Fitting a minibinder to the edge of a bacterial carbonic anhydrase

A lysine or an arginine is an awkward thing to grip: its tip is charged and content in water, while its stem is greasy and flexible. Our site on a bacterial carbonic anhydrase presents both residues, beside a tyrosine and some small hydrophobic side chains, so a binder has charge and hydrocarbon to deal with in one patch. All structures and binding effects here are computed estimates, and none has been tested by experiment.

Here is the target: MKKPLFATAISCMDGRIQEPIIRFLKKKYGVKYVDIITEPGPIRYLDGEVNCAIMGTMKKRLRISVKVHGSEVIAVSGHHDCAGNPVPKEKQLKQLNCAVKTLRKWGYNCAILKLWVDEKWKVRVVR

And here is the starting binder, of 87 residues: MKEKAEKFFEEHKGDFRKLFIQYDTEELSDEEVYRKFKKLFLKLLKALGGNEKALEEALKEWGEILREEGLYTEEEVEEIIDKILKM

Co-folded model of the target and the binder:
Amino acid sequence: MKKPLFATAISCMDGRIQEPIIRFLKKKYGVKYVDIITEPGPIRYLDGEVNCAIMGTMKKRLRISVKVHGSEVIAVSGHHDCAGNPVPKEKQLKQLNCAVKTLRKWGYNCAILKLWVDEKWKVRVVR
Amino acid sequence: MKEKAEKFFEEHKGDFRKLFIQYDTEELSDEEVYRKFKKLFLKLLKALGGNEKALEEALKEWGEILREEGLYTEEEVEEIIDKILKM
Repeated sequence: MKKPLFATAISCMDGRIQEPIIRFLKKKYGVKYVDIITEPGPIRYLDGEVNCAIMGTMKKRLRISVKVHGSEVIAVSGHHDCAGNPVPKEKQLKQLNCAVKTLRKWGYNCAILKLWVDEKWKVRVVR
Repeated sequence: MKEKAEKFFEEHKGDFRKLFIQYDTEELSDEEVYRKFKKLFLKLLKALGGNEKALEEALKEWGEILREEGLYTEEEVEEIIDKILKM
């Protein structure tokens, strides 16, 4: 069985969640590298908030991570106390569902994980 | 027996990681994932010489690792193990 080499993390730029997400993906799924694509609260754009410049940049980075590096997993996350997307957890979870649909619409058929980083900075999978 | 179980988990860690992805993303149904976990643990049972007590101890330790490392909740671990044992 081939080991996954790369995962792609689409995450908030918040420094409190970077290491937790990277460690979680490496530990649970055995990926060797995590490509990091950040914006302040990026799932709001994947949920349909319009910003052509940000969206274009995210699309380009995602294409490199998946098509060139061969990431087999895309992880999108929401998190507690997100300044860039200051909405309750329940709304962020709905945004994650929309983000998965957006990524599928963009043509990504690899595994897509939805993650929540809680108030203790622990990573949880949202199914 | 403990050494054999540890060797088995190390040799098959890629298989477990793939199943974690399939379970976590719902790429496969829970029942399909449980069946695949069951197949891995039947291979472990064979490696343990059919020693069901050793298998139960290995499953318990596996569940503790999943919880301790924060990979699954206590409830998720209990459900996975219960379904594997009841299939």

The binder's first helix lies across the target's Lys28 and Tyr29, at the end of a helix, and reaches toward the neighboring strands and the terminal Arg127. A later binder loop meets the target's Lys27 and Lys28. We compare each variant with the baseline, the best design so far.

We begin with two substitutions in the binder's first helix, Phe20 to Tyr and Thr25 to Leu. Phe20 rests against the target's Lys28 and Tyr29, and Thr25 against its Ile112 and Leu113. The pair likely makes a far poorer binder than the baseline. No reliable bound arrangement emerges. Both side chains grow, so crowding is plausible, but we cannot assign it to either.

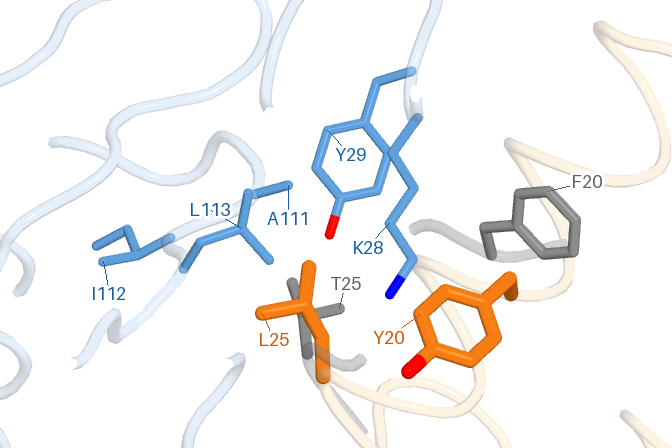
Phe20 to Tyr and Thr25 to Leu are overlaid on the earlier pose near target Lys28, Tyr29, Ile112 and Leu113, with old side chains gray, new ones orange and target residues blue. Dashes in these pictures mark polar contacts in a single prediction; the description keeps to bonds found in a majority of the models.

Now take Leu71 to Phe, in the binder's loop. The leucine touches the target's Lys27 and Lys28, and its backbone hydrogen-bonds to Lys28. With this substitution, binding is predicted to go up. Phenylalanine keeps those contacts, and binder Glu69 gains a salt bridge to target Lys27, although binder Asp24 loses its packing with Tyr29. A broad ring probably covers the lysine stems better. This becomes our baseline.

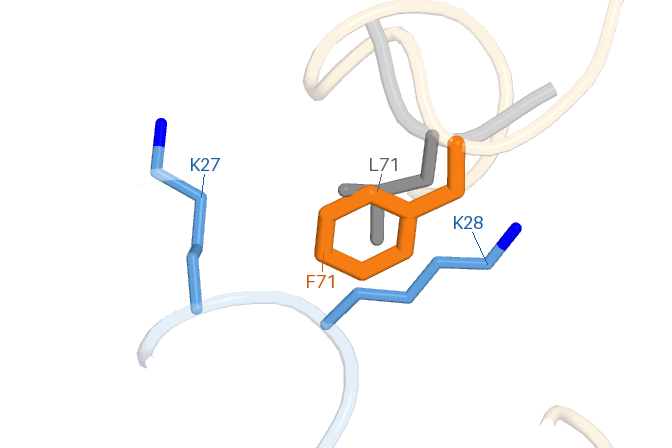
Leu71 to Phe is shown beside target Lys27 and Lys28.

Next is Asp24 to Glu, in the first helix. The aspartate forms a salt bridge with the target's Lys28, hydrogen-bonds to its Tyr29 and touches its Val125. The prediction is a much worse binder. The model cannot place it with confidence. Since the charge is unchanged, the extra methylene presumably carries the carboxylate past the spot where it can serve both polar partners.

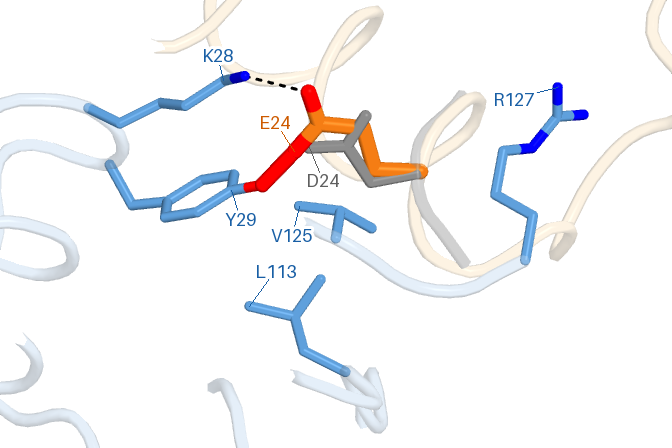
Asp24 to Glu is shown with target Lys28, Tyr29, Leu113, Val125 and Arg127.

What about Phe71 to Glu, replacing the ring that lies along the target's Lys27 and Lys28? For binding, this is a probable impairment. The glutamate touches target Phe24 and forms a salt bridge with Lys27, but binder Glu69 loses its own, and the backbone hydrogen bond to Lys28 passes to binder Gly70. Despite some added contacts elsewhere, we seem to have merely moved a salt bridge while giving up hydrophobic cover.

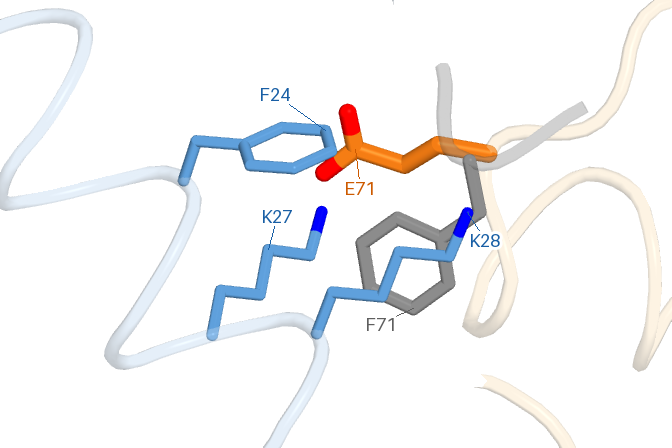
Phe71 to Glu is shown with target Phe24, Lys27 and Lys28.

Consider Phe20 to Arg, where the binder's ring meets the target's Lys28 and Tyr29. By the model's reckoning, this variant binds far more weakly than the baseline. It has no dependable pose. Putting a positive charge beside a lysine, in place of a nonpolar ring, is a likely cost.

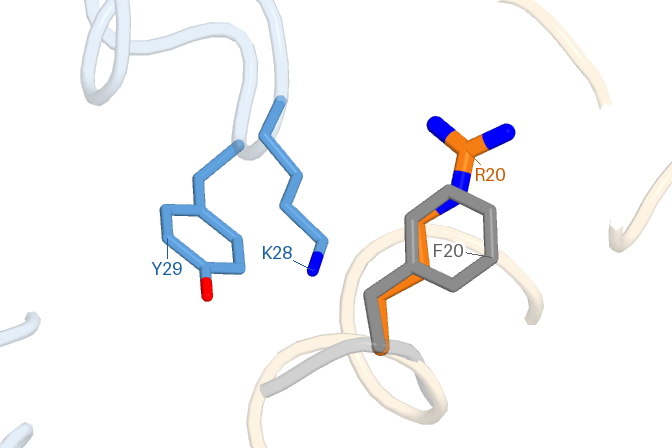
Phe20 to Arg is shown next to target Lys28 and Tyr29.

We now pair Thr25 to Ser with Glu27 to Ser. In the baseline, Thr25 touches the target's Leu113, while the binder's Glu27, in the following loop, has no lasting partner. Together they make predicted binding stronger. Ser25 sits against target Ala111, and Ser27 stays out of contact. Binder Ile21 reaches target Val73, Tyr23 gains a hydrogen bond to Arg127, and Asp24 regains its packing with Tyr29, though Glu69 loses some with Lys27. The smaller residue at 25 may let the helix settle closer, but we cannot divide the credit. Both serines join Phe71 in the baseline.

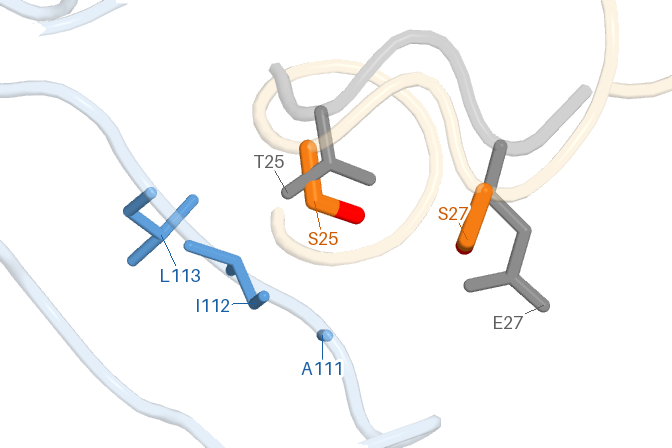
Thr25 to Ser and Glu27 to Ser are shown with target Ala111, Ile112 and Leu113.

Our next substitution, Lys18 to Tyr, changes a first-helix residue with no regular target contact. It likely gives a far poorer binder than the baseline. The tyrosine reaches the target's Met1, while binder Phe20 loses touch with Lys28. The new contact may pull the helix out of position, though that hardly explains so large an effect.

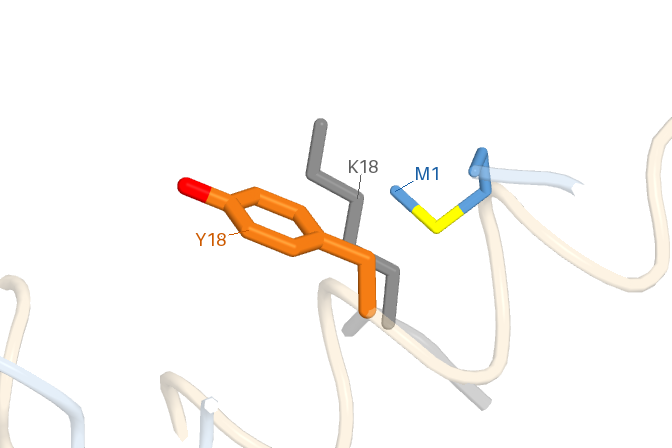
Lys18 to Tyr is shown with target Met1.

Lys13 to Ala alters another first-helix residue without a steady partner on the target. If we apply it, binding is expected to stay about flat. Alanine makes no lasting contact either, and it suits a helix, so there is probably little to disturb. We keep the lysine.

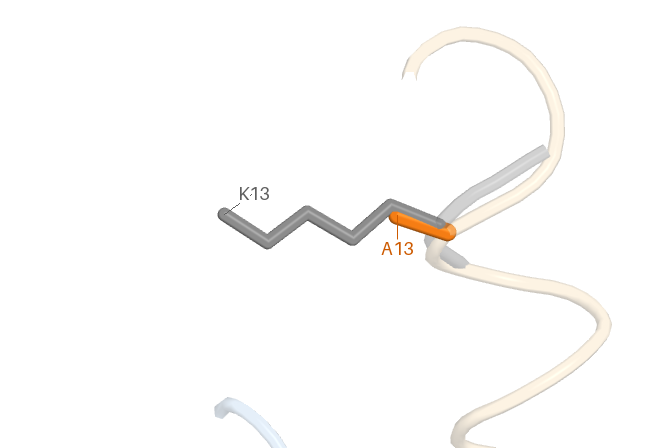
Lys13 to Ala is shown, with no target residue near enough to draw.

Now combine Lys18 to Tyr with Phe20 to Arg, changing a binder residue outside the interface and the ring against target Lys28 and Tyr29. The computed result is a much worse binder. Its placement is uncertain. Each substitution has already fared badly alone, and nothing suggests that they compensate for each other.

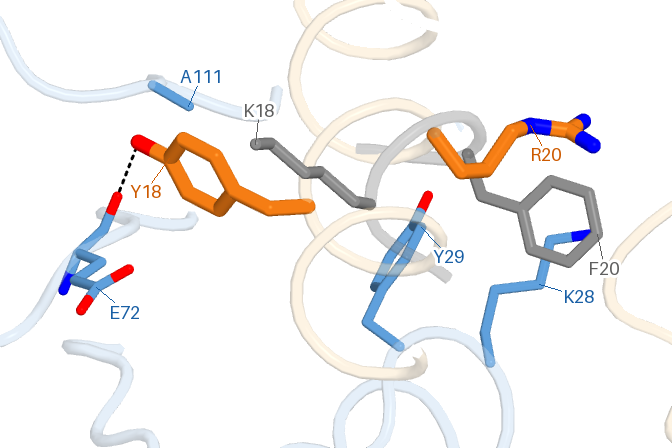
Lys18 to Tyr and Phe20 to Arg are shown with target Lys28, Tyr29, Glu72 and Ala111.

Another pairing is Phe20 to Tyr with Asp24 to Met. Both original residues engage the target's Lys28 and Tyr29, and Asp24 also touches its Val125. Against this target, a severe impairment is probable. No convincing complex forms in the model. Methionine cannot supply the aspartate's salt bridge, which might be reason enough, so the tyrosine's share remains unknown.

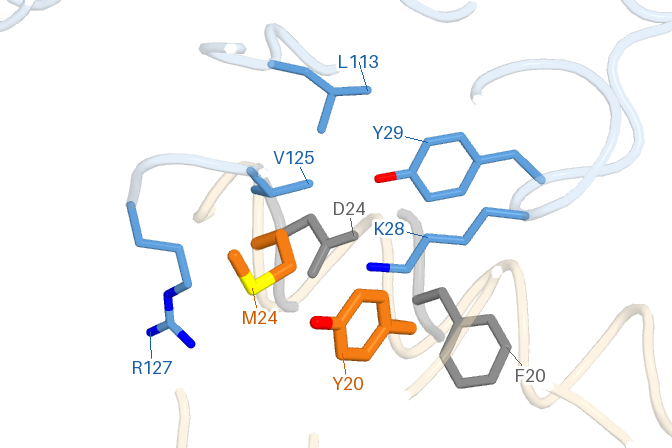
Phe20 to Tyr and Asp24 to Met are overlaid on the earlier pose with target Lys28, Tyr29, Leu113, Val125 and Arg127.

We return to Phe20 to Arg alone, now on the baseline with the two serines, where the ring still lies against target Lys28 and Tyr29. The model reckons this variant a weaker binder than the baseline. This time it has a pose: arginine touches both residues and hydrogen-bonds to the Lys28 backbone. But binder Ser25 leaves Ala111, and binder Glu26 loses its packing and salt bridge with Arg127. Accommodating arginine apparently costs contacts farther along the interface.

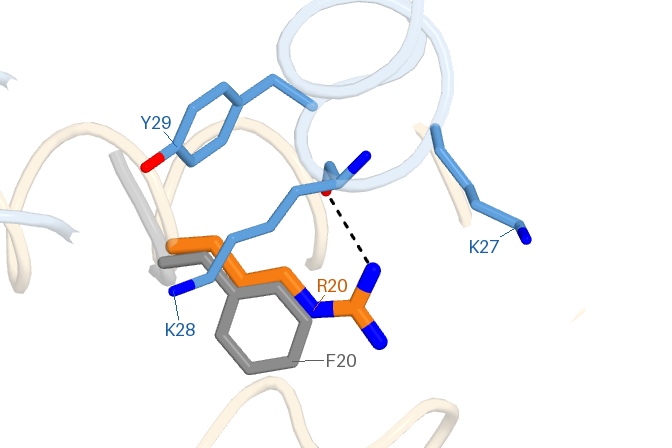
Phe20 to Arg is shown with target Lys27, Lys28 and Tyr29.

Turn to Arg17 to Trp, in the first helix, where the arginine lies over the target's Tyr29 and Gly30. This makes modeled binding weaker. Tryptophan touches the same residues, so the contacts do not explain the drop. Perhaps a rigid indole follows this surface less well than arginine does.

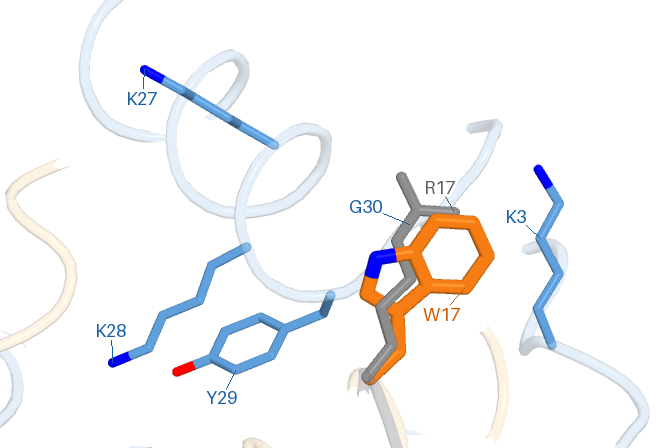
Arg17 to Trp is shown with target Lys3, Lys27, Lys28, Tyr29 and Gly30.

In the binder's loop, Gly70 to Val replaces a residue that only grazes the target's Phe24. The variant is likely a far poorer binder than the baseline. Valine contacts target Lys28 and makes a backbone hydrogen bond to it, but the binder loses Phe20's contact with Lys28, Tyr23's hydrogen bond to Arg127 and Glu69's salt bridge to Lys27. Glycine allows backbone angles that valine resists, so the loop may be reshaped, shifting the whole binder.

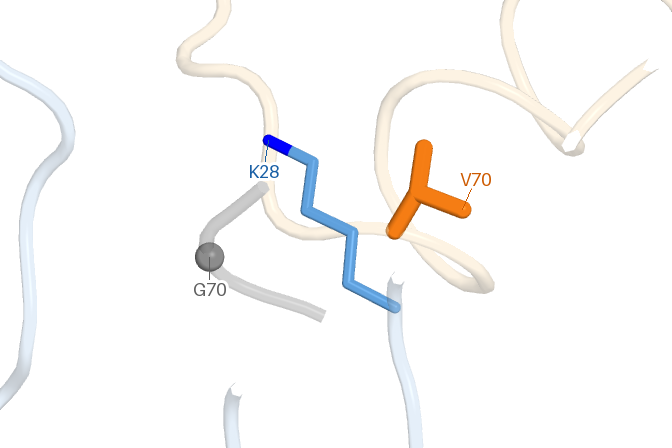
Gly70 to Val is shown near target Lys28, with the old binder overlaid on the new pose.

Now try Asp24 to Leu, at the binder residue that links the target's Lys28 and Tyr29 and touches its Val125. With leucine here, binding is predicted to go down sharply. The model settles on no trustworthy pose. Leucine has a similar branched shape but no charge, so together with the glutamate result it suggests that both charge and reach matter.

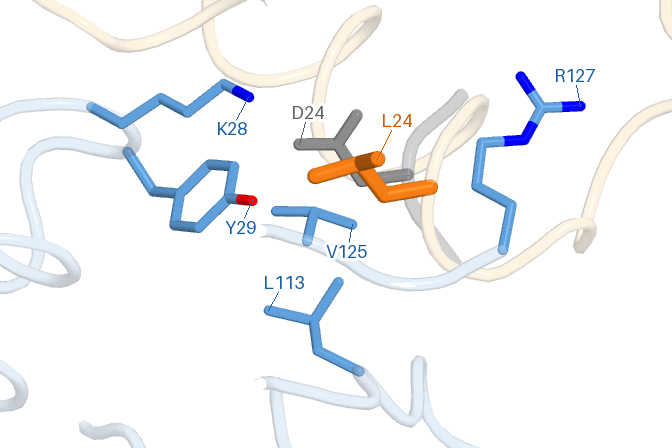
Asp24 to Leu is overlaid on the earlier pose with target Lys28, Tyr29, Leu113, Val125 and Arg127.

Tyr23 to Glu changes the first-helix residue that lies along the target's Arg127 and hydrogen-bonds to it. We get what is predicted to be a much worse binder. Its position on the target is unresolved. An acid might seem a natural partner, but binder Glu26 and Asp30 already pair with that arginine, and the ring probably supplies a surface that they cannot.

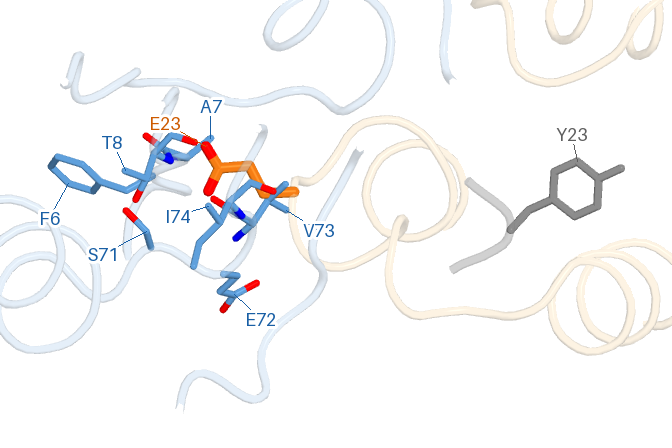
Tyr23 to Glu is overlaid on the earlier pose with target Phe6, Ala7, Thr8, Ser71, Glu72, Val73 and Ile74.

Then there is Arg17 to Lys, at the binder's contact with target Tyr29 and Gly30. For binding, it is a probable impairment, and a large one. Lysine keeps those contacts, yet binder Phe20 loses Lys28 and Tyr23 loses its hydrogen bond to Arg127. With neither lysine nor tryptophan standing in, arginine's combination of length and a flat, charged tip may be what positions the helix.

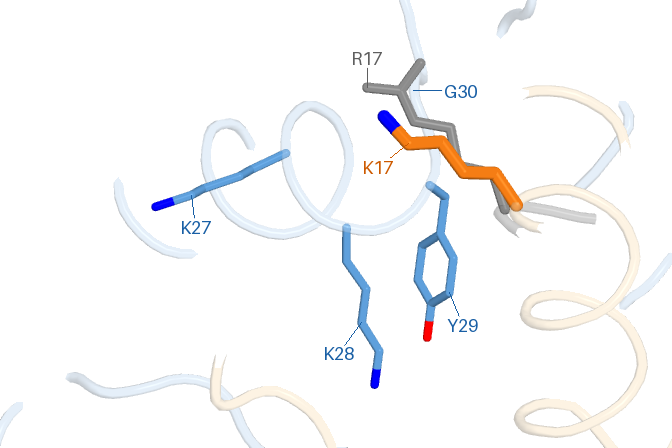
Arg17 to Lys is shown with target Lys27, Lys28, Tyr29 and Gly30.

The best design overall carries Thr25 to Ser, Glu27 to Ser and Leu71 to Phe. It is predicted to bind far better than the starting design, with a confidently modeled interface.

Its sequence is: MKEKAEKFFEEHKGDFRKLFIQYDSESLSDEEVYRKFKKLFLKLLKALGGNEKALEEALKEWGEILREEGFYTEEEVEEIIDKILKM

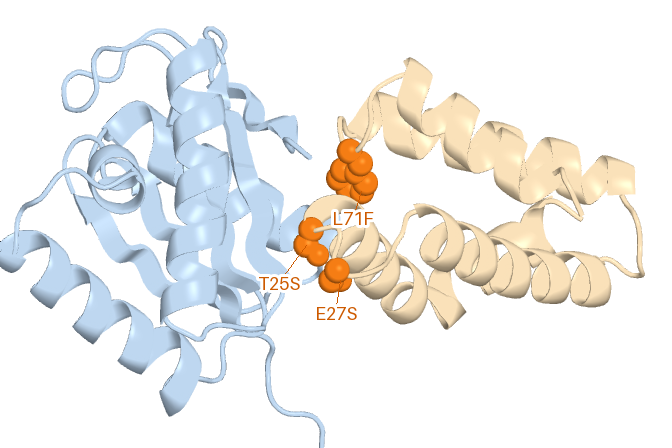
The final complex shows the target in pale blue and the binder in pale orange, with side chains that differ from the start as orange spheres.

So what does this target want? Around its Lys27, Lys28 and Tyr29, the predictions favor aromatic cover from binder Phe20 and Phe71, accompanied by Tyr72 and Ile21, with Glu69 meeting the charge of Lys27. They favor a short acid, Asp24, linking Lys28 and Tyr29, and Arg17 over Tyr29 and Gly30. At the target's Arg127, they favor the ring of binder Tyr23 alongside the acids Glu26 and Asp30. The binder also does best with glycine at 70 and, as a pair, small serines at 25 and 27. The predictions argue against trading the rings at 20, 23 or 71 for charges, adding bulk at 70 or a ring at 18, and assuming that glutamate can replace aspartate at 24, or lysine replace arginine at 17.